The starting design is a nanobody modelled against a bacterial enoyl-ACP reductase-like protein. All binding outcomes here, like the structures, come from computation, and none has been measured.

Target sequence: MKKTGSITILTASSTAARLPGTAGLAAINGALEIMVPILAKDLKPIRVNAISPGVIDTPWWNFLNEKDKQETFRQFSQQIPVGRIGAAEEIAQAIAGVVTNNYLNGSVIFCHGGLS

Starting nanobody: QVQLVESGGGLVQPGGRLRLSCAASGFTFSLYNMQWYRQSPGTERELVAAILFDGSYTDYGDSVKGRFTISRDNAKTTVYLEMNSLKPEDTATYYCSASDETTQYWGRGTQVTVSS

Predicted structure:
Amino acid sequence: MKKTGSITILTASSTAARLPGTAGLAAINGALEIMVPILAKDLKPIRVNAISPGVIDTPWWNFLNEKDKQETFRQFSQQIPVGRIGAAEEIAQAIAGVVTNNYLNGSVIFCHGGLS
Amino acid sequence: QVQLVESGGGLVQPGGRLRLSCAASGFTFSLYNMQWYRQSPGTERELVAAILFDGSYTDYGDSVKGRFTISRDNAKTTVYLEMNSLKPEDTATYYCSASDETTQYWGRGTQVTVSS
């Protein structure tokens, strides 16, 4: 019986990789993005995909006090084409979609509301 | 098993100094933002100091700015709070916190009492 599972990699937040002083995190994300289609070939028939989140309201932002956090989110909401910060549940939905769609393989899915 | 263990609290006179340590285990420390919070009886918990996962950014509550310094040593998986010029209003239980994109972990707290 062949294994039919999949591997889903959650990259670090692309927003975290864009903050000053996060060049190392950006490099790690870039490496993962290049590796995913290669891993999909190397590990066949196991599917390998990644989700790259945008600005998501998660505990990662708790290094800011609430006033500064909300102002930061307001500024990003103006830049994000869908006009708002993402929710953690929306990233979970993207992961579930990648896990359950057997034709998704070797993909990096940018889940960021259009922020690029 | 994730653990955050604070130490270094105690009784000190006004104008004194203390150094709190928080030893972390059970997670990849270098990927987590770290915070110190404090809470006095009858008050809401407040953010005292925060430091990004790579140490490149720090911030402080207005009431402690210039007197407290947060730092981290990723090799020792430890975050520190240097507290100088302590005042009676700094009396509180101090909590170490670690956060990433999904989770926020808390320590059990250490008591700091500033009294003549």

Residues are numbered sequentially along each chain, without an antibody numbering scheme. The nanobody gathers its binding loops around the target's stretch from Thr58 to Asn65. Binder Asn33 in CDR1, Leu52 and Phe53 in CDR2, and Glu101 in CDR3 all lean on target Trp60, while CDR2 also covers target Phe63. Each mutant is built on the incumbent, the best design so far, and compared with it.

## Positions 35, 52 and 57

Q: Binder Gln35 touches target Asn62, Leu52 touches Trp60 and Phe63, and Tyr57 touches Phe63. Is the Q35W, L52M, Y57I mutant predicted to bind more strongly?

A: No, it comes out far weaker, with no reliable pose. Tryptophan may crowd Asn62 just as the cover over Phe63 changes shape.

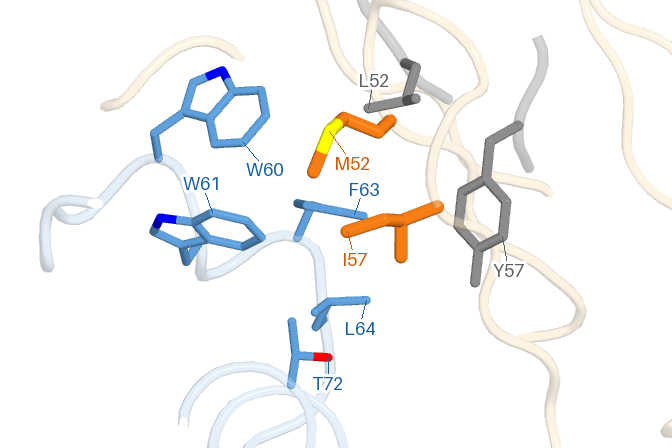
L52M and Y57I near target Trp60 and Phe63, with old side chains gray, new ones orange and target residues blue. Only one of the repeated predictions is pictured each time, with dashes for its possible hydrogen bonds; the text follows the consensus of the predictions, so the two can differ.

## Positions 53 and 99

Q: Binder Phe53 rests on target Leu25 and Trp60, and Ser99 hydrogen-bonds to the target's Pro59 backbone. Do F53A and S99D reduce predicted affinity?

A: Yes, sharply, and no convincing complex forms. Alanine gives up nonpolar surface, while aspartate may be a poor neighbor for a backbone carbonyl.

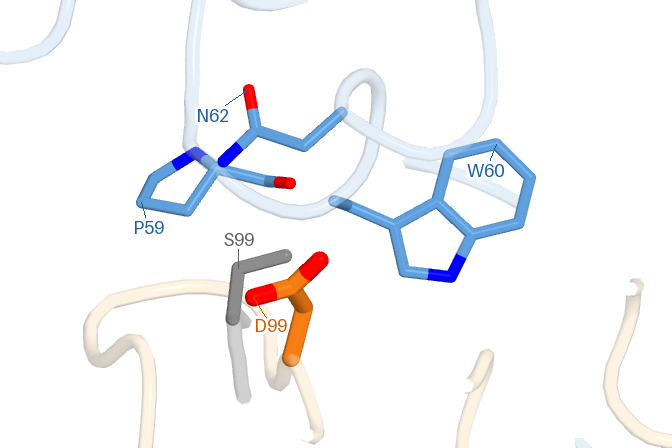
S99D beside target Pro59, Trp60 and Asn62.

## Positions 33 and 101

Q: Binder Asn33 hydrogen-bonds to the target's Trp60 backbone and Glu101 to its Thr58. Is the N33P, E101P mutant a tighter or looser binder in the model?

A: Far looser, with its placement uncertain. Proline cannot donate hydrogen bonds and restricts the backbone, which may distort both loops.

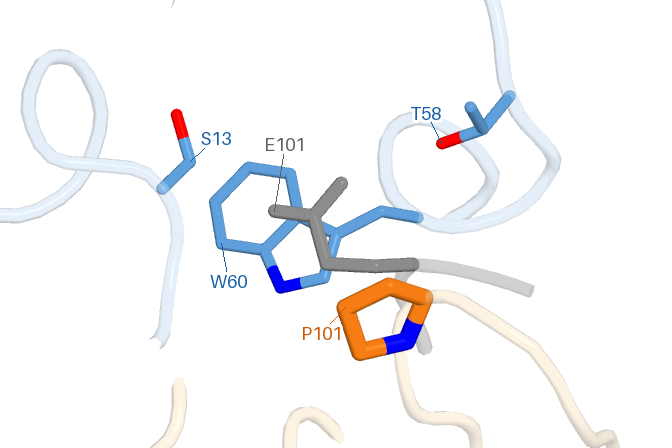
E101P with target Ser13, Thr58 and Trp60.

## Positions 59, 101 and 102

Q: Binder Asp59 sits near the target's like-charged Asp68, Glu101 contacts Thr58 and Trp60, and Thr102 grazes Pro59. Do D59N, E101M and T102V make a stronger predicted binder?

A: Yes, and this becomes the incumbent. The pose shifts, and Asn59 hydrogen-bonds to the target backbone at Asn62 and Leu64. Met101 nestles against target Ser13, Ile56, Trp60 and Trp61, while Val102 reaches Leu10, Pro53 and Ile91. Relieving repulsion and covering a hydrophobic patch probably both help, though their shares cannot be separated.

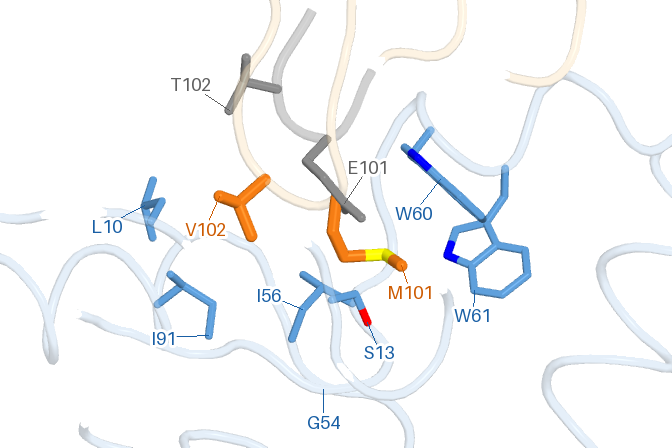
E101M and T102V among target Leu10, Ile56, Trp60, Trp61 and Ile91.

## Positions 31 and 53

Q: Binder Leu31 now lies on target Leu25 and Ile28, and Phe53 on Thr22 and Trp60. Do L31T and F53N lower the computed affinity?

A: No, they raise it, and both carry forward. Thr31 keeps the same partners, Asn53 only brushes the target, and binder Leu52 and Asp54 gain contact with target Gly21. Losing the ring may let CDR2 settle closer.

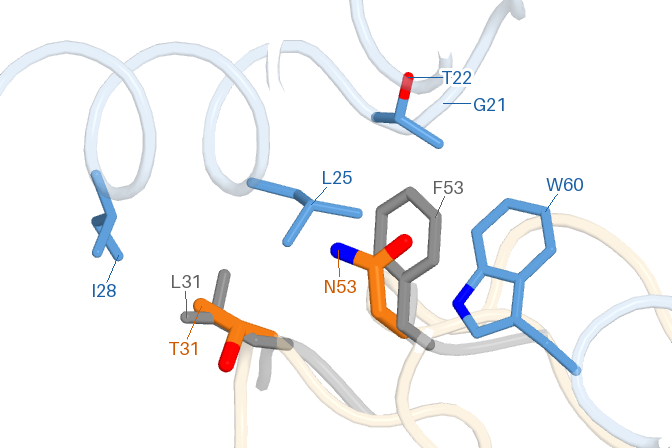
L31T and F53N near target Gly21, Thr22, Leu25 and Ile28.

## Positions 54 and 103

Q: Binder Asp54 sits against target Gly21, and Thr103 skims Leu10. With D54E and T103P, is predicted binding tighter or looser?

A: Much looser. Glu54 finds a hydrogen bond to the target's Gly24 backbone, but Pro103 makes no lasting contact. Binder Thr31, Leu52 and Val102 lose target Ile28, Trp60 and Leu10 respectively, which likely outweighs the new bond.

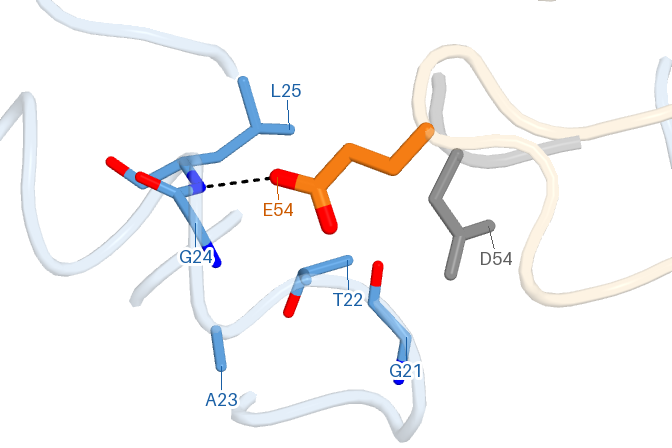
D54E beside the target stretch from Gly21 to Leu25.

## Positions 58 and 99

Q: Binder Thr58 barely reaches target Phe63, and Ser99 now just grazes Pro59 and Trp60. Is the T58V, S99Y mutant expected to bind more strongly?

A: No, it is weaker. Val58 stays peripheral, while Tyr99 presses on target Thr58, Pro59 and Trp60. Binder Val102 loses target Ile56 and Gln104 loses Pro59, suggesting that the ring displaces its CDR3 neighbors.

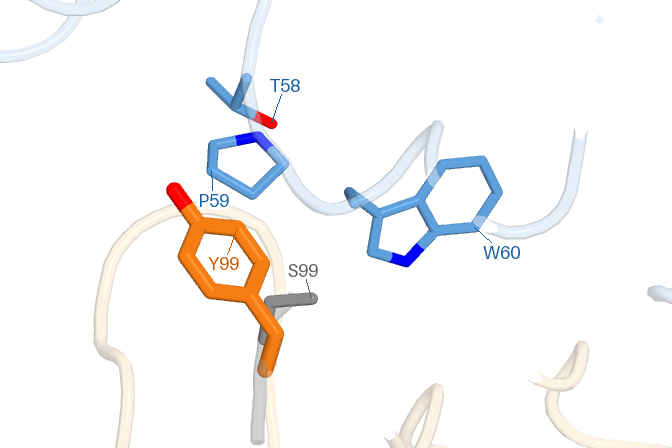
S99Y with target Thr58, Pro59 and Trp60.

## Positions 30 and 58

Q: Binder Ser30 lightly touches target Ile28, as Thr58 does Phe63. Do S30M and T58F reduce the modelled affinity?

A: No, they increase it, giving a new incumbent. Met30 lies against target Gly24 and Ile28, and binder Tyr57 picks up target Pro20. Phe58 still hardly touches the target. Methionine's nonpolar reach along the helix is a plausible explanation, though Phe58 could contribute indirectly.

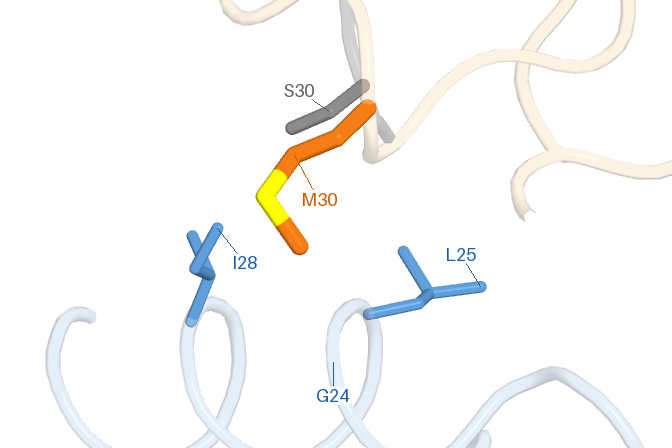
S30M near target Gly24, Leu25 and Ile28.

## Positions 56 and 103

Q: Binder Ser56 has only glancing contact with target Gly21, and Thr103 with Leu10. Do S56G and T103R tighten or loosen predicted binding?

A: They loosen it greatly. Neither new residue makes much contact, but the nanobody shifts, gaining contacts around target Pro59 and Phe63 while CDR1 lets go of Leu25 and Ile28. That lost grip may be the cost, although the contacts do not explain the move.

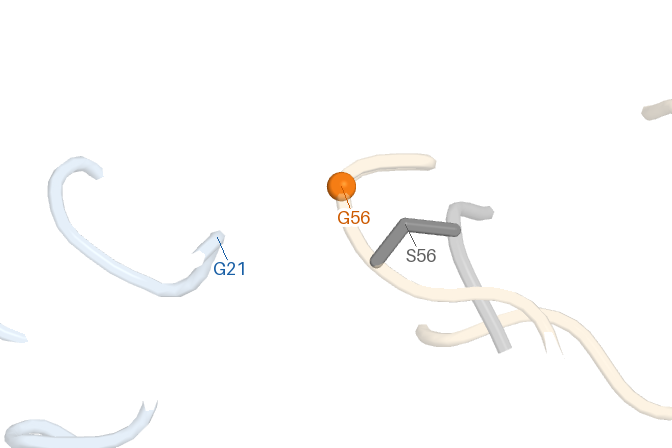
S56G beside target Gly21.

## Positions 33 and 53

Q: Binder Asn33 hydrogen-bonds to the target's Trp60 backbone, while Asn53 brushes Gly21, Thr22 and Leu25. Is the N33F, N53M mutant a stronger binder in the model?

A: No, it is far weaker and finds no dependable pose. Phenylalanine cannot replace the side-chain hydrogen bond, and both larger residues may crowd the interface.

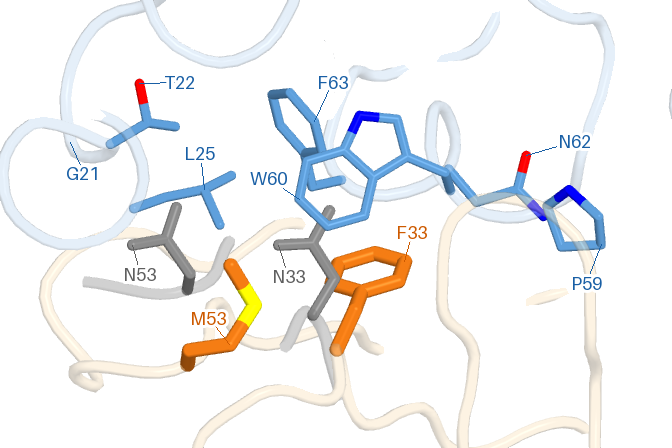
N33F and N53M near target Thr22, Leu25, Trp60 and Phe63.

## Positions 35, 52 and 101

Q: Binder Gln35 grazes target Pro59, Leu52 contacts Gly21, Trp60 and Phe63, and Met101 sits against Ile56, Trp60 and Trp61. Do Q35R, L52H and M101K cut predicted affinity?

A: Yes, steeply, leaving no trustworthy pose. Lysine would bring a charge into the hydrophobic patch and histidine polarity beside aromatic rings, both likely costly.

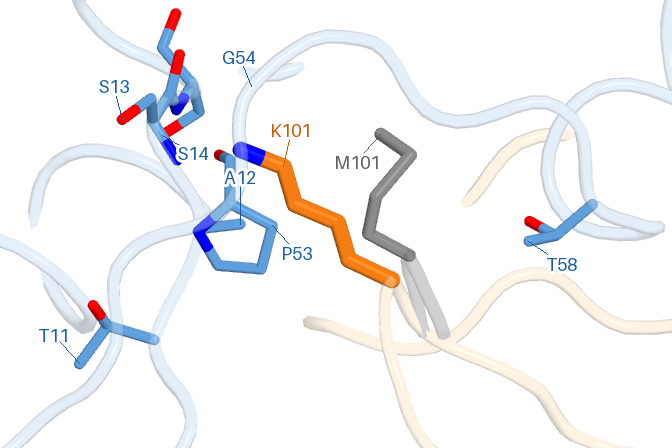
M101K, overlaid on the incumbent's pose, near target Ser13, Pro53 and Thr58.

## Positions 52 and 54

Q: Binder Leu52 spans target Gly21, Trp60 and Phe63, with Asp54 also on Gly21. Is the L52S, D54S mutant computed to be tighter or looser?

A: Far looser. Ser52 keeps only Phe63, Ser54 scarcely reaches Gly21, and binder Met30 slips off target Ile28. Serine seems too short to bridge the surfaces that leucine joins.

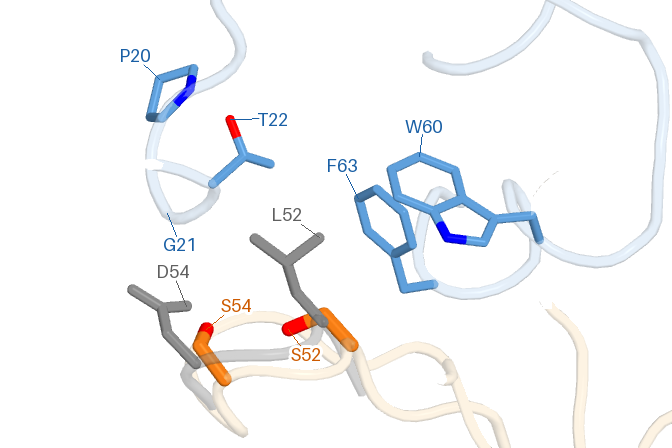
L52S and D54S with target Gly21, Trp60 and Phe63.

## Positions 56, 59 and 99

Q: Binder Asn59 hydrogen-bonds to the target backbone at Asn62 and Leu64, while Ser56 skims Gly21 and Ser99 skims Pro59 and Trp60. Do S56G, N59L and S99L strengthen predicted binding?

A: No, they weaken it greatly. Gly56 loses steady contact, and Leu59 lies along target Phe63 to Asn65 without the hydrogen bonds. Leu99 meets Pro59 and Trp60, but binder Gln104 loses Pro59. Added packing apparently cannot cover these losses.

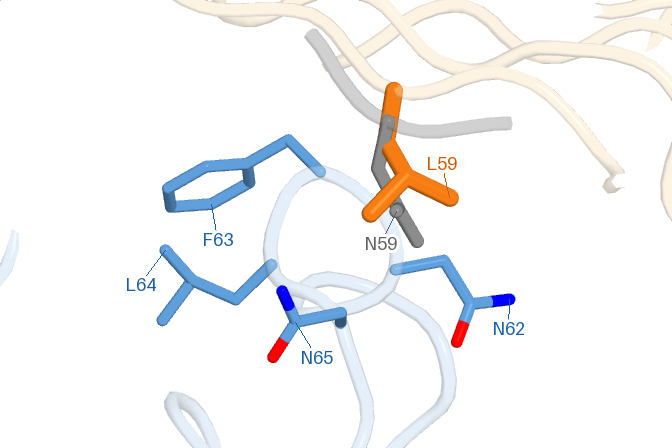
N59L along target Asn62, Phe63, Leu64 and Asn65.

## Positions 33, 59 and 101

Q: Binder Asn33 hydrogen-bonds to target Trp60, Asn59 to Asn62 and Leu64, and the Met101 backbone to Thr58. Do N33P, N59D and M101P reduce expected affinity?

A: Yes, drastically, and the model cannot place the nanobody with confidence. The prolines probably disrupt hydrogen bonding, while aspartate restores the charge that sat near target Asp68 at the start.

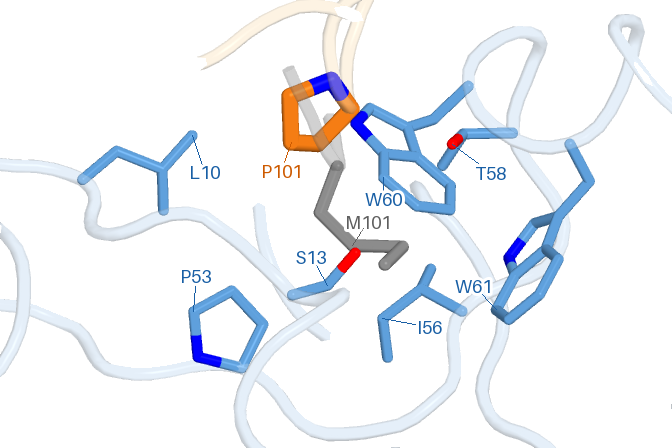
M101P among target Ile56, Thr58, Trp60 and Trp61.

## Positions 33, 59 and 99

Q: Binder Asn33 and Asn59 hold the target backbone at Trp60, Asn62 and Leu64, and Ser99 lightly touches Pro59 and Trp60. Do N33I, N59S and S99M give tighter or looser predicted binding?

A: Much looser. Ile33 contacts Trp60 and Phe63 without a hydrogen bond, and Ser59 bonds to Asn62 but not Leu64. Met99 leans on Pro59, which binder Gln104 again loses. The weakened hold on the backbone is a likely contributor.

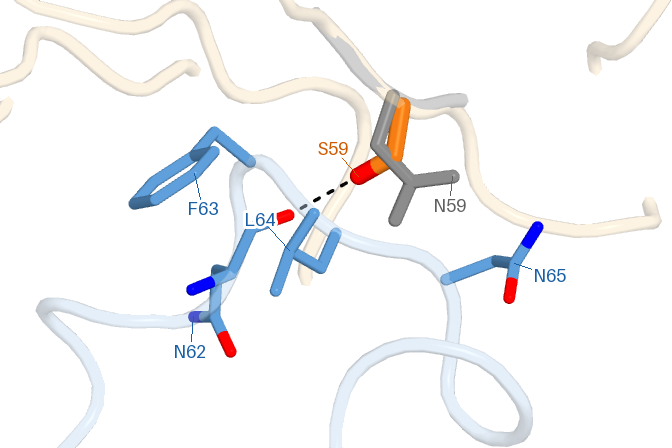
N59S beside target Asn62, Phe63 and Leu64.

## Positions 50 and 103

Q: Binder Ala50 sits against target Asn62, and Thr103 grazes Leu10. Is the A50T, T103L mutant predicted to be a stronger binder?

A: No, it is far weaker, with no credible pose. Threonine's branch may not fit against Asn62, but position 103 changes too, so the cause stays open.

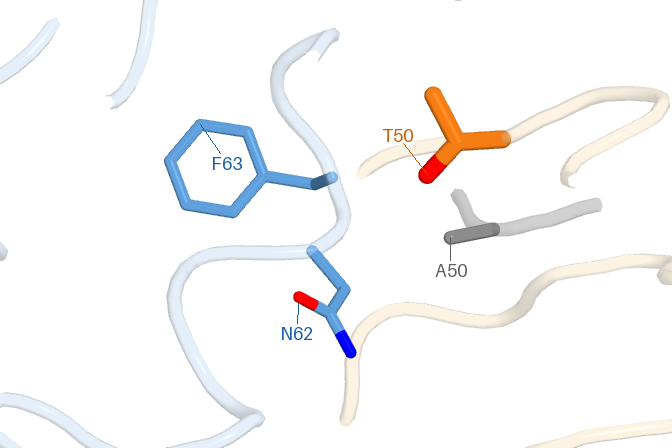
A50T near target Asn62 and Phe63.

## What this target wants

The best design overall carries S30M, L31T, F53N, T58F, D59N, E101M and T102V. It is predicted to bind far better than the start, with a confidently modelled interface.

Final nanobody: QVQLVESGGGLVQPGGRLRLSCAASGFTFMTYNMQWYRQSPGTERELVAAILNDGSYFNYGDSVKGRFTISRDNAKTTVYLEMNSLKPEDTATYYCSASDMVTQYWGRGTQVTVSS

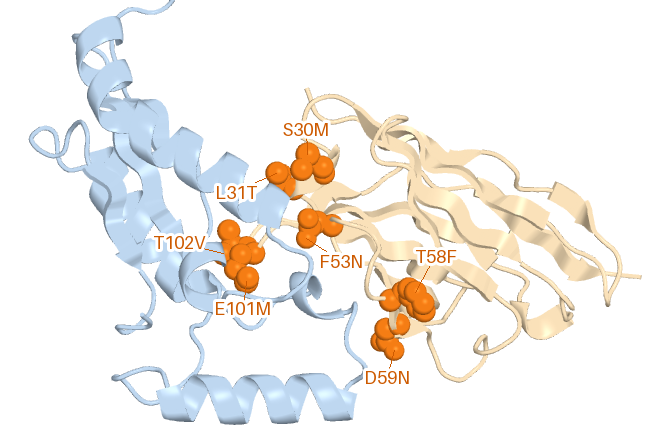
The final complex, with the target pale blue, the binder pale orange and the changed side chains as orange spheres.

Because mutations always come in groups, these preferences are inferences. The predictions favor asparagine at binder positions 33 and 59, hydrogen-bonding to the target backbone at Trp60, Asn62 and Leu64. They favor nonpolar side chains on the neighboring surfaces: Met101 and Val102 over the patch formed by target Leu10, Pro53, Ile56, Trp60 and Trp61, and Leu52 across Trp60 and Phe63. In CDR1, Met30 and Thr31 suit the helix bearing target Leu25 and Ile28.

The predictions also favor keeping binder Ala50 and Ser99 small, with the compact, polar Asn53 and Asp54 beside target Gly21. They disfavor proline at binder positions 33 and 101, charge at 59 or 101, and extra bulk at 35 or 99. Even light contacts deserve care, since every mutant that replaces binder Ser56 or Thr103 fares far worse in the model.